# Two helices against an AfsR/SARP regulator: a mutation-by-mutation walk

The target is an AfsR/SARP family transcriptional regulator from Nonomuraea rubra, and the binder is a 76-residue minibinder.

Target sequence: MTVEGVEFRLLGAVGAWHAGRRLGPSTPQQRTILAMLLLEPGRPVPVARLETALWGSEPPESSRNAVQGHISRLRRLLAPFPEAALTTSARGYCLTAGRDRVDLHRFRELVRDAGGEPDPERAAGLLRAALALWQGPPLTDVAGRWLPDVVVPGLEEERLTALERRAALDLRQGRHQEIAAELAPLVGRTRCGNGSPGC

Starting binder sequence: HRREERKRILKELEDAFDKLHELYEQVEEVKERRSSSSSSSSSSSSDEEELEELEELLEEQVRKIIRLAYEYERVQ

Co-folded model of the target and the binder:
């Protein structure tokens, strides 16, 4: 599954990967459109929503043509991978891909599985695996203000909630020294973090 | 303004970490009472309740530290 097909990342730099190699897309606007399509795979995204994501309330007169061009390039990027279908309908554009191919949805599944896991050690392990999918601030290399202003705060809240729950599970298992050690760099990092002189 | 906000967050982080350390010491004290105690079950039940309350306070303090650290990074 993982190495034999296309995978999508949103929990850091946005893109499509295959066999460890980044396929693209190469422009920030195309990455915005890809991210919008992958927030709810299989659900059509109206052209107006894509225009808002890129240009806000005042898209240029050529915005629809620009979106069509970006979609055409994304289709070319994904053509080798039948497991990721990008279709057009009256309701907009739809990218159908298994949720397990998108790191955000893999993260959410692991968090959900942890919530249903009665063994606290196994629950903490599922949360560690979920958190390991994050490669940095989410959606870092997209264009437009909608994703950073509207979507990213909720994603960061999901990340922090998972971290808090994992820490709480570890505390309940008596791992107080391990949690204190984990938190100490956060205090040291906020005082004079790596590469920040003069604190 | 950003420098002042960052200084405030750092002060809050220092205070939160000091409180975490204090709570940790209290947890260890209760645990030592439990392991060395030959007291009645009612005394042991009181220690179990105190430990549960301290663990909840520890969890709250850890959550606060995580949130403050995240807030500090965003202000940069």
């Amino acid at each position: 599954m993982t190495v034999e097909g296309v995978e999508f990342r949103l929990l850091g730099a946005v893109g499509a990967w295959h066999a460890g190699r980044r396929l693209g897309p190469s422009t920030p606007q195309q990455r915005t459109i890809l991210a919008m399509l992958l927030l709810e795979p299989g659900r059509p995204v109206p052209v107006a929503r894509l225009e808002t994501a890129l240009w806000g309330s005042e898209p240029p007169e050529s915005s629809r043509n620009a979106v069509q061009g970006h979609i055409s390039r994304l289709r070319r990027l994904l053509a080798p991978f039948p497991e990721a279908a990008l279709t057009t309908s009256a309701r907009g554009y739809c990218l159908t891909a298994g949720r397990d191919r998108v790191d955000l949805h893999r993260f959410r599944e692991l968090v959900r599985d942890a919530g249903g896991e009665p063994d606290p050690e196994r629950a903490a392990g599922l949360l560690r695996a979920a958190l390991a999918l994050w490669q940095g601030p989410p959606l870092t290399d997209v264009a437009g203000r909608w994703l950073p202003d509207v979507v990213v705060p909720g994603l960061e809240e999901e990340r922090l909630t998972a971290l808090e729950r994992r820490a709480a599970l570890d505390l309940r298992q008596g791992r107080h020294q391990e949690i204190a050690a984990e938190l100490a760099p956060l205090v040291g990092r906020t005082r004079c973090g790596n590469g920040s002189p003069g604190c | 303004h950003r420098r002042e906000e960052r200084k405030r967050i750092l002060k809050e982080l220092e205070d939160a970490f000091d409180k975490l350390h204090e709570l940790y010491e209290q947890v260890e004290e209760v645990k030592e009472r439990r392991s060395s105690s030959s007291s009645s079950s009612s005394s042991s039940s009181s220690d179990e309740e105190e430990l549960e309350e301290l663990e909840e306070l520890l969890e709250e303090q850890v959550r606060k530290i995580i949130r403050l650290a995240y807030e500090y990074e965003r202000v940069q």

The structures described here are computed models, and the direction of each binding change is likewise a computational prediction that no measurement has confirmed.

1. How would binding to the target shift if the binder took on R63M, in its second helix? It would probably weaken, and by a large margin, so the starting design remains the incumbent. R63 lies against the target's E164, and M63 still does. Elsewhere, the binder's E52 loses a salt bridge with the target's R172, and E55 loses a hydrogen bond to H176. Those losses may contribute, but the contacts don't really explain so large a drop.

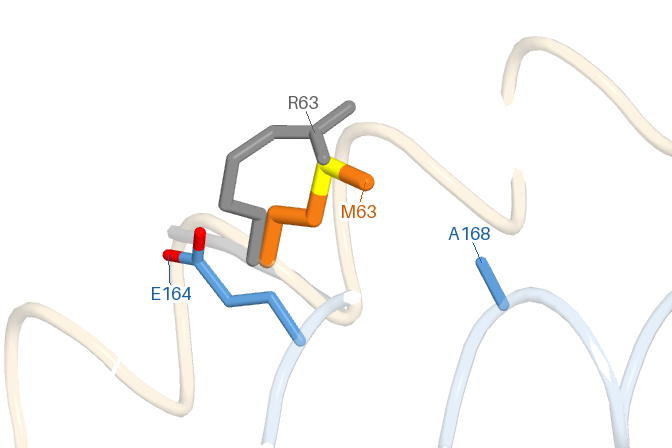
Close-up of R63M beside the target's E164 and A168, with the old side chain in gray, the new one in orange and the target's residues in blue. These views use one predicted model apiece and draw its polar contacts as dashes; the discussion ignores those that don't recur across predictions.

2. Which direction does binding move with L13I and V27T together, both in the binder's first helix? Nowhere, by prediction; it stays flat, and the incumbent is kept. L13 rests on the target's T190, while I13 leans on V187 instead. V27 has only a marginal contact with the target's H176, and T27 has no lasting one. Leucine and isoleucine are similar in size and equally greasy, which probably makes the first swap a mild one.

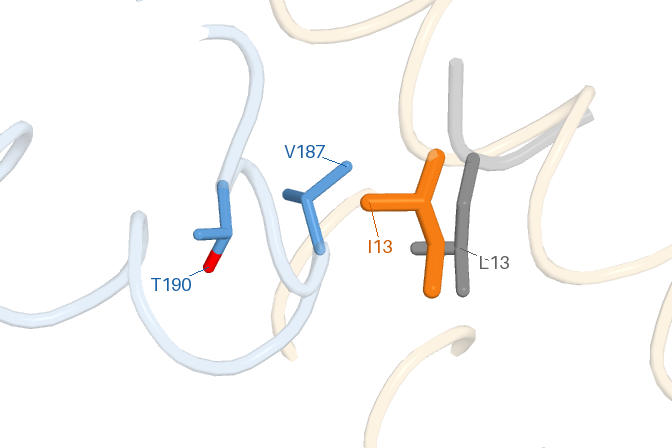
Close-up of L13I with the target's V187 and T190.

3. Evaluate E59I with Y70H, both in the binder's second helix: better binder, worse binder, or equivalent? Better binder, according to the prediction, and the pair is carried forward as the new incumbent. E59 forms a salt bridge with the target's R172 and also touches A168. I59 gives up the charge pairing but keeps both neighbors and adds L171. H70 sits against the target's E156 and L160, just as Y70 does. A greasy side chain probably suits the A168 and L171 surface, though this trial alone can't divide the credit between the two mutations.

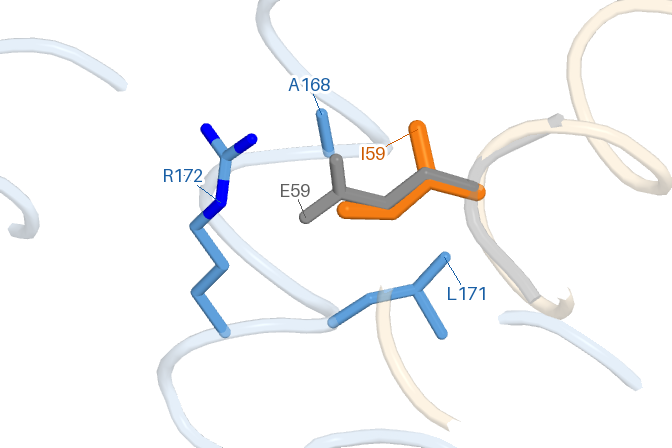
Close-up of E59I with the target's A168, L171 and R172.

4. How would binding shift if the incumbent took on E14L in its first helix and L58G in its second? It would likely weaken, and severely, so neither mutation is kept. E14 holds a salt bridge with the target's R191; L14 has no charge to offer and only grazes R191 and V187. L58 covers the target's H176, whereas G58, with no side chain, makes just a faint contact with L171. Both changes strip away contact, so either or both could be responsible.

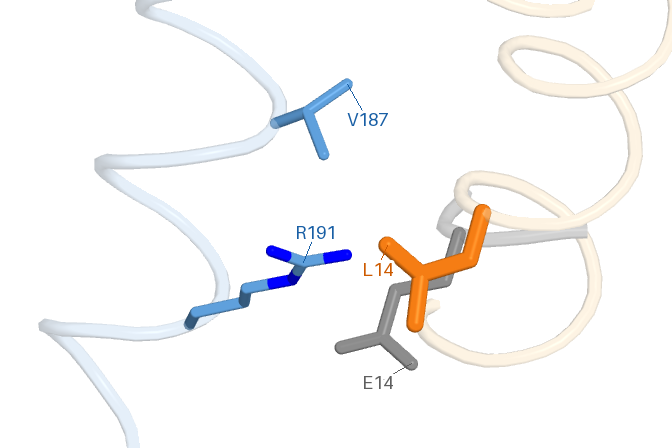
Close-up of E14L with the target's V187 and R191.

5. Which direction does binding move with K7R, near the start of the binder's first helix? The prediction is flat, and the incumbent stands. Neither K7 nor R7 makes a lasting contact with the target. The two side chains also carry the same positive charge, so there is little reason to expect the target to notice the exchange.

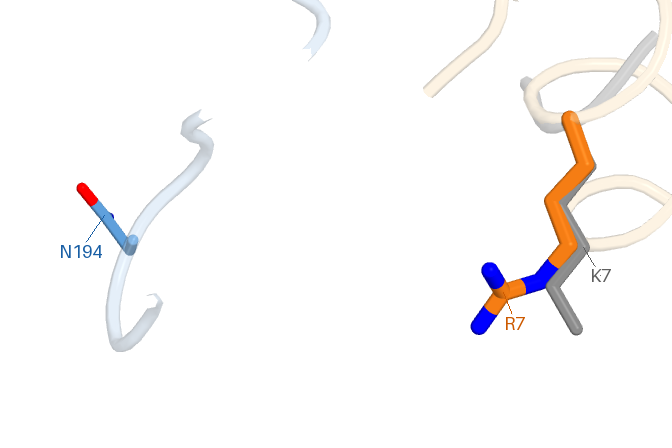
Close-up of K7R, with the target's N194 drawn.

6. Evaluate L10F in the first helix together with Y72F in the second: better binder, worse binder, or equivalent? Equivalent, as far as the prediction can tell, and the incumbent is unchanged. F10 covers the target's T190 and R191 as L10 does. Y72 touches T190 and hydrogen-bonds to its backbone; F72 has no hydroxyl, so it keeps the touch and loses the bond. The binder's E14 also comes away from R191. With two mutations made at once, a small loss at one could be hidden by a small gain at the other.

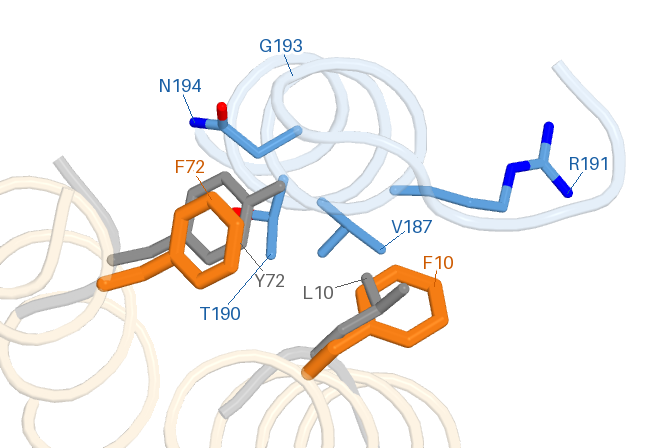
Close-up of L10F and Y72F with the target's V187, T190, R191, G193 and N194.

7. How would binding shift if the binder took on L20Y, in the middle of its first helix? It would probably strengthen, and Y20 joins the incumbent. L20 only brushes the target's L183. Y20 reaches L171, I179 and A180, and its side chain hydrogen-bonds to the backbone of H176. The gain comes despite losses nearby, where L10 and L13 both let go of T190 and E14 shifts from R191 to V187. The likeliest reason is size: a large aromatic side chain covers greasy target surface that leucine leaves mostly untouched.

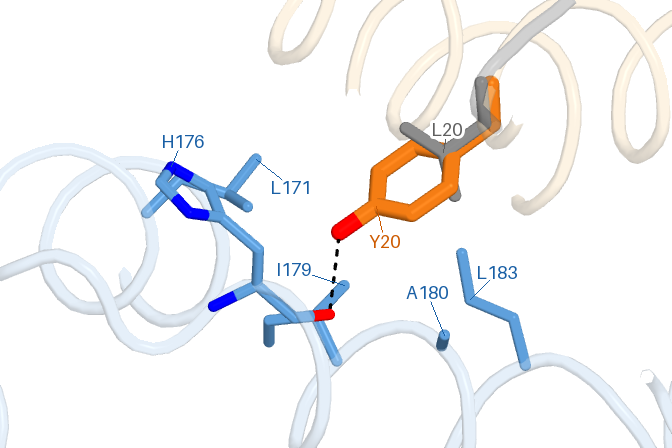
Close-up of L20Y with the target's L171, H176, I179, A180 and L183.

8. Which direction does binding move with R63Q, in the second helix? Nowhere, by prediction, and R63 stays in the incumbent. Q63 keeps its place against the target's E164, although it has no charge to set against that acid. The only other change is that the binder's E14 loses its contact with V187. In this background, the positive charge at position 63 seems to matter little.

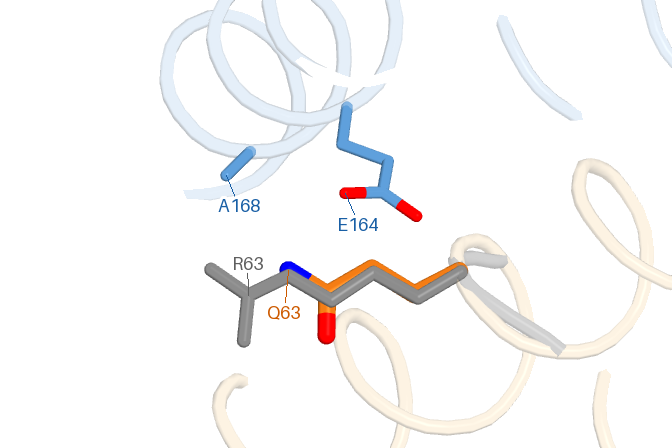
Close-up of R63Q with the target's E164 and A168.

9. Evaluate H70Y, which restores the starting residue near the end of the second helix: better binder, worse binder, or equivalent? Equivalent, the prediction says, so the incumbent keeps H70. Both side chains are aromatic rings, and both rest on the target's E156 and L160. The result also bears on trial 3: if putting tyrosine back costs nothing, E59I probably supplied most of that earlier gain. The inference is cautious, because the incumbent now also carries Y20.

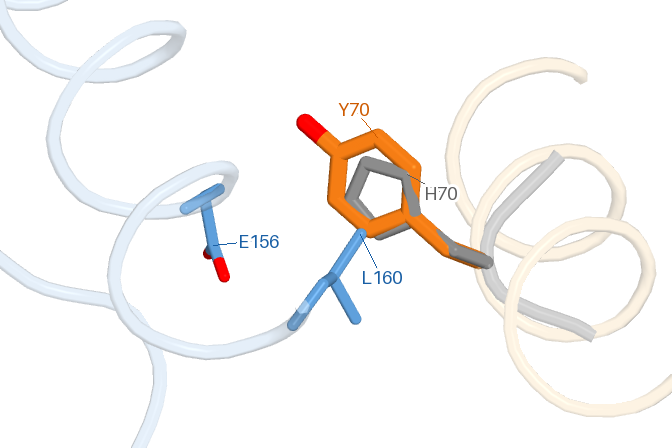
Close-up of H70Y with the target's E156 and L160.

10. How would binding shift if the binder took on Y20F, in the first helix? It would probably not shift, and the incumbent keeps Y20. F20 lacks the hydroxyl, so the hydrogen bond to the backbone of the target's H176 disappears. The ring still covers I179 and A180, trading L171 for L183. Elsewhere the binder's L10 and Y72 regain contact with T190, and R63 forms a salt bridge with E164. The aromatic ring, more than the hydrogen bond, is probably what counts here.

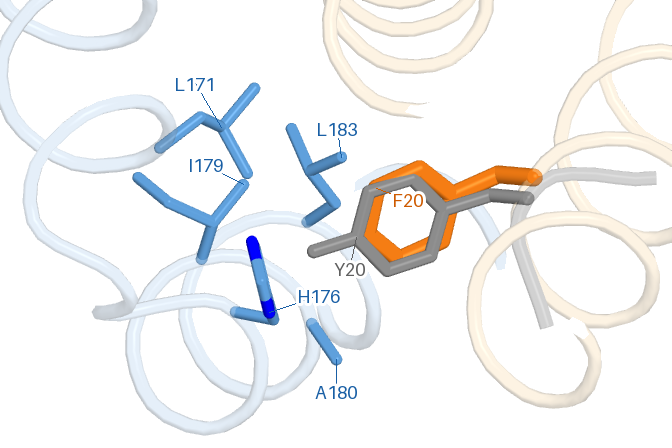
Close-up of Y20F with the target's L171, H176, I179, A180 and L183.

11. Which direction does binding move with L10Q, early in the first helix? Upward, by prediction, and Q10 becomes part of the incumbent. In the Y20 background, L10 does little more than skim the target's V187. Q10 settles against T190 and R191 and hydrogen-bonds to N194. The binder's L13 and Y72 also return to T190, with Y72 bonding to its backbone, while E14 loses V187. A polar side chain probably fits this polar stretch of the target better than a greasy one.

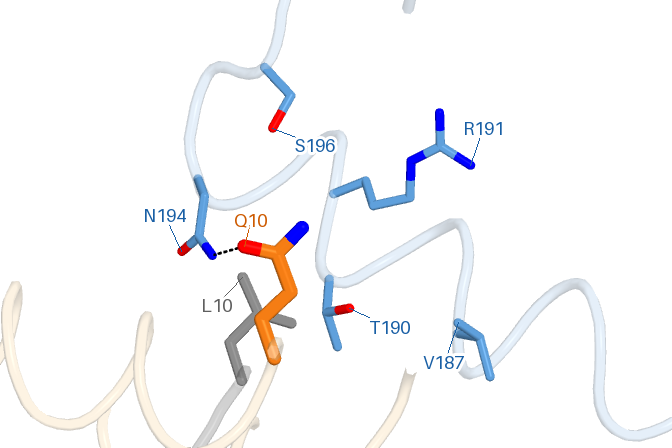
Close-up of L10Q with the target's V187, T190, R191, N194 and S196.

12. Evaluate Y24G in the first helix with L57M in the second: better binder, worse binder, or equivalent? Equivalent, according to the prediction, and the incumbent stays as it is. This may surprise, since Y24 covers the target's H176 and Q177 and G24 hardly meets H176 at all. Position 57 has no lasting contact before or after. The binder's Y20, V27 and E28 all pick up H176 in the new model, which may offset the loss, although V62 lets go of I179.

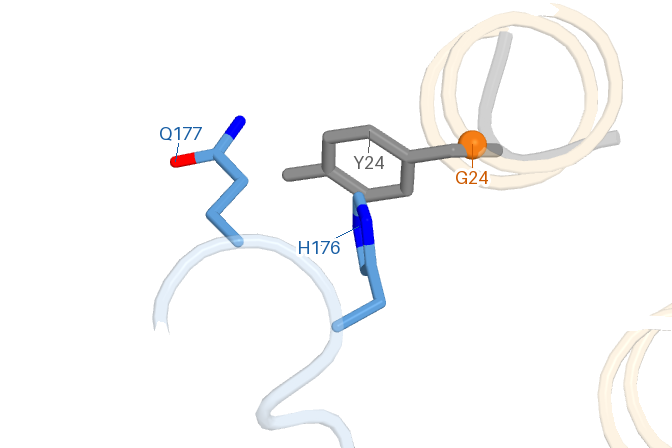
Close-up of Y24G with the target's H176 and Q177.

13. How would binding shift if the binder took on E14D, in the first helix? It would probably not shift, and E14 stays. In the incumbent, E14 only skirts the target's V187 and R191, while the shorter D14 forms a salt bridge with R191. Around it, Q10 exchanges its hydrogen bond to N194 for others to T190 and to the backbones of V187 and R191. Meanwhile F17 loses A180 and V62 loses I179. The new polar contacts may simply be balanced by the greasy ones given up.

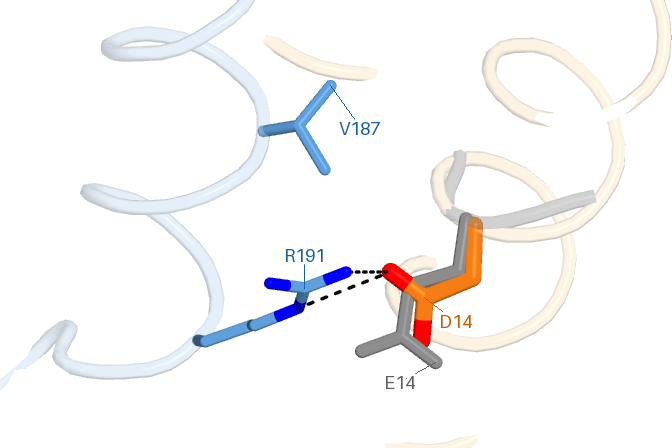
Close-up of E14D with the target's V187 and R191.

14. Which direction does binding move with R67Q, toward the end of the second helix? Downward, by prediction, so the incumbent keeps R67. That arginine forms salt bridges with the target's E157 and E164 and lies along L160. Q67 is neutral and holds no lasting contact with the target. The binder's Y72 also loses its touch on N194 and its hydrogen bond to that residue's backbone. Losing a positive charge that faces two acids is the probable cause.

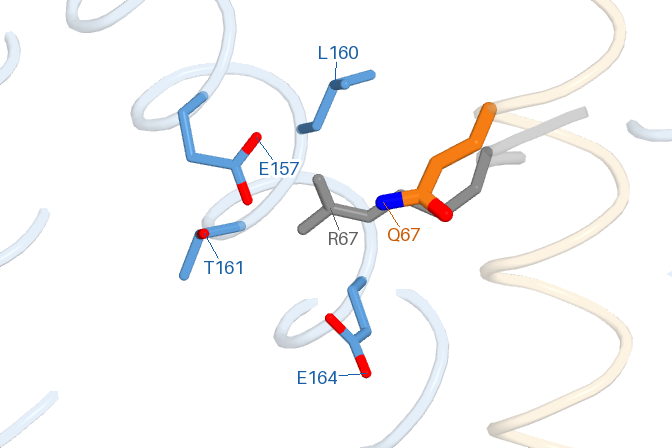
Close-up of R67Q with the target's E157, L160, T161 and E164.

15. Evaluate E53R with V62A, both in the second helix: better binder, worse binder, or equivalent? Equivalent, the prediction suggests, and neither mutation is adopted. Position 53 has no lasting contact with either residue. V62 rests on the target's L171, I179 and L183, and the smaller A62 only grazes them. Y20 picks up L183, and E55 both touches and hydrogen-bonds to H176, which may make up for the thinner contact at 62.

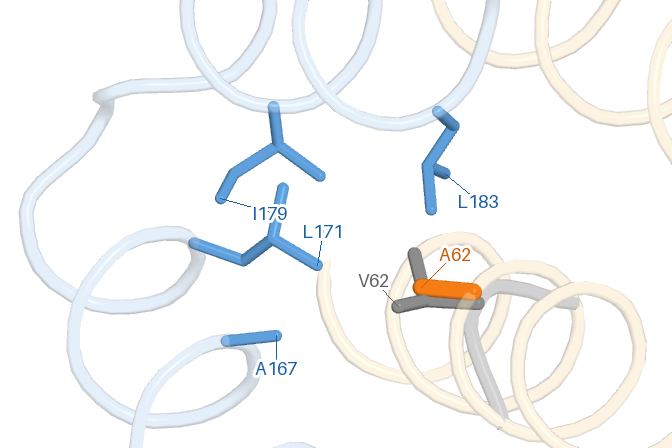
Close-up of V62A with the target's A167, L171, I179 and L183.

16. How would binding shift if the binder took on K31T in its first helix and A69S in its second? It would probably not shift, and the incumbent holds. K31 scarcely meets the target's H176, and T31 has no steady contact. S69 rests on L186 just as A69 does. Small losses appear elsewhere, with Q10 leaving R191, F17 leaving A180 and V62 leaving I179. Alanine and serine are both small, which probably explains why position 69 accepts either.

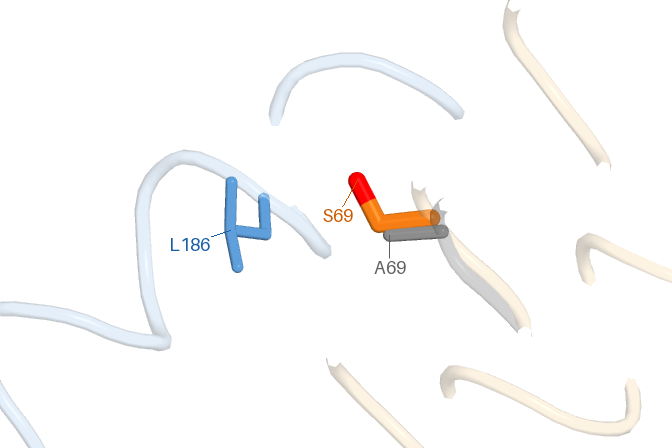
Close-up of A69S with the target's L186.

17. Which direction does binding move with L13M, in the first helix? Nowhere, by prediction, and L13 is retained. L13 sits on the target's T190; M13 keeps that contact and adds V187. The binder's R67 also gains contact with E164, while Y72 loses its touch on N194 and a hydrogen bond to it. Both side chains are greasy and of similar size, so a quiet result is plausible.

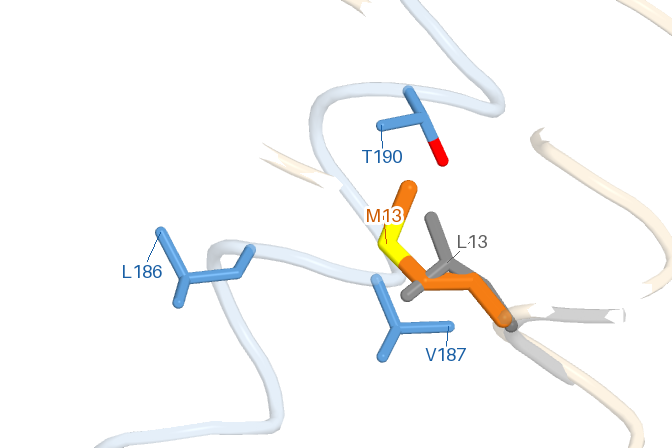
Close-up of L13M with the target's L186, V187 and T190.

18. Evaluate R63A, in the second helix: better binder, worse binder, or equivalent? Equivalent, by prediction, and the incumbent keeps R63. Even the short A63 stays in touch with the target's E164. Q10 loses R191 and its hydrogen bond to N194, and Y72 loses its hydrogen bond to the backbone of N194, yet the predicted binding holds. As with R63Q, neither the charge nor the length of this side chain seems essential in the improved background.

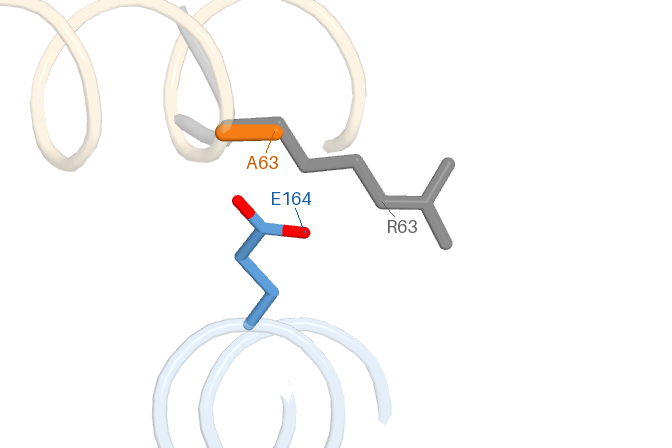
Close-up of R63A with the target's E164.

The best design overall is therefore the incumbent from trial 11, which carries L10Q, L20Y, E59I and Y70H and is predicted to bind far better than the starting design.

Best binder sequence: HRREERKRIQKELEDAFDKYHELYEQVEEVKERRSSSSSSSSSSSSDEEELEELEELLIEQVRKIIRLAHEYERVQ

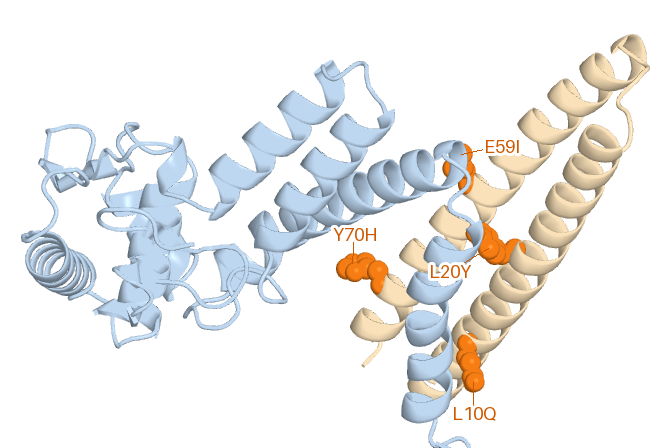
The whole complex, with the target in pale blue, the binder in pale orange and the side chains that differ from the start shown as orange spheres.

What does this target want from a binder? The predictions favor two helices that lay greasy side chains along the target's L171, I179, A180 and L183, with polar or charged ones toward the edges. At position 20, a large aromatic residue is favored over leucine, and phenylalanine serves about as well as tyrosine. At 59, isoleucine is the likely source of the gain shared with Y70H, even though it gives up a salt bridge with R172. At 70, histidine and tyrosine look interchangeable.

Near the target's T190, R191 and N194, glutamine at position 10 is favored over leucine. R67 is the charge to protect, because it faces E157 and E164 and even neutral glutamine is predicted to weaken binding there. An acid at 14 is a sensible choice opposite R191, and aspartate does as well as glutamate. Leucine there came with a severe predicted loss, but L58G came with it, so the blame is shared.

Other positions look forgiving. Position 13 accepts leucine or methionine, and probably isoleucine; 69 seems content with alanine or serine. Y24G and V62A were each tolerated alongside a second mutation at a position without lasting contact. Position 63 calls for care: methionine was predicted to be far worse in the starting design, while glutamine and alanine were neutral in later ones, and the contacts don't settle why.

The broader lesson is that counting contacts isn't enough. The predictions favor filling the greasy surface and keeping the charge that faces the acids, while several lost hydrogen bonds appear to cost little.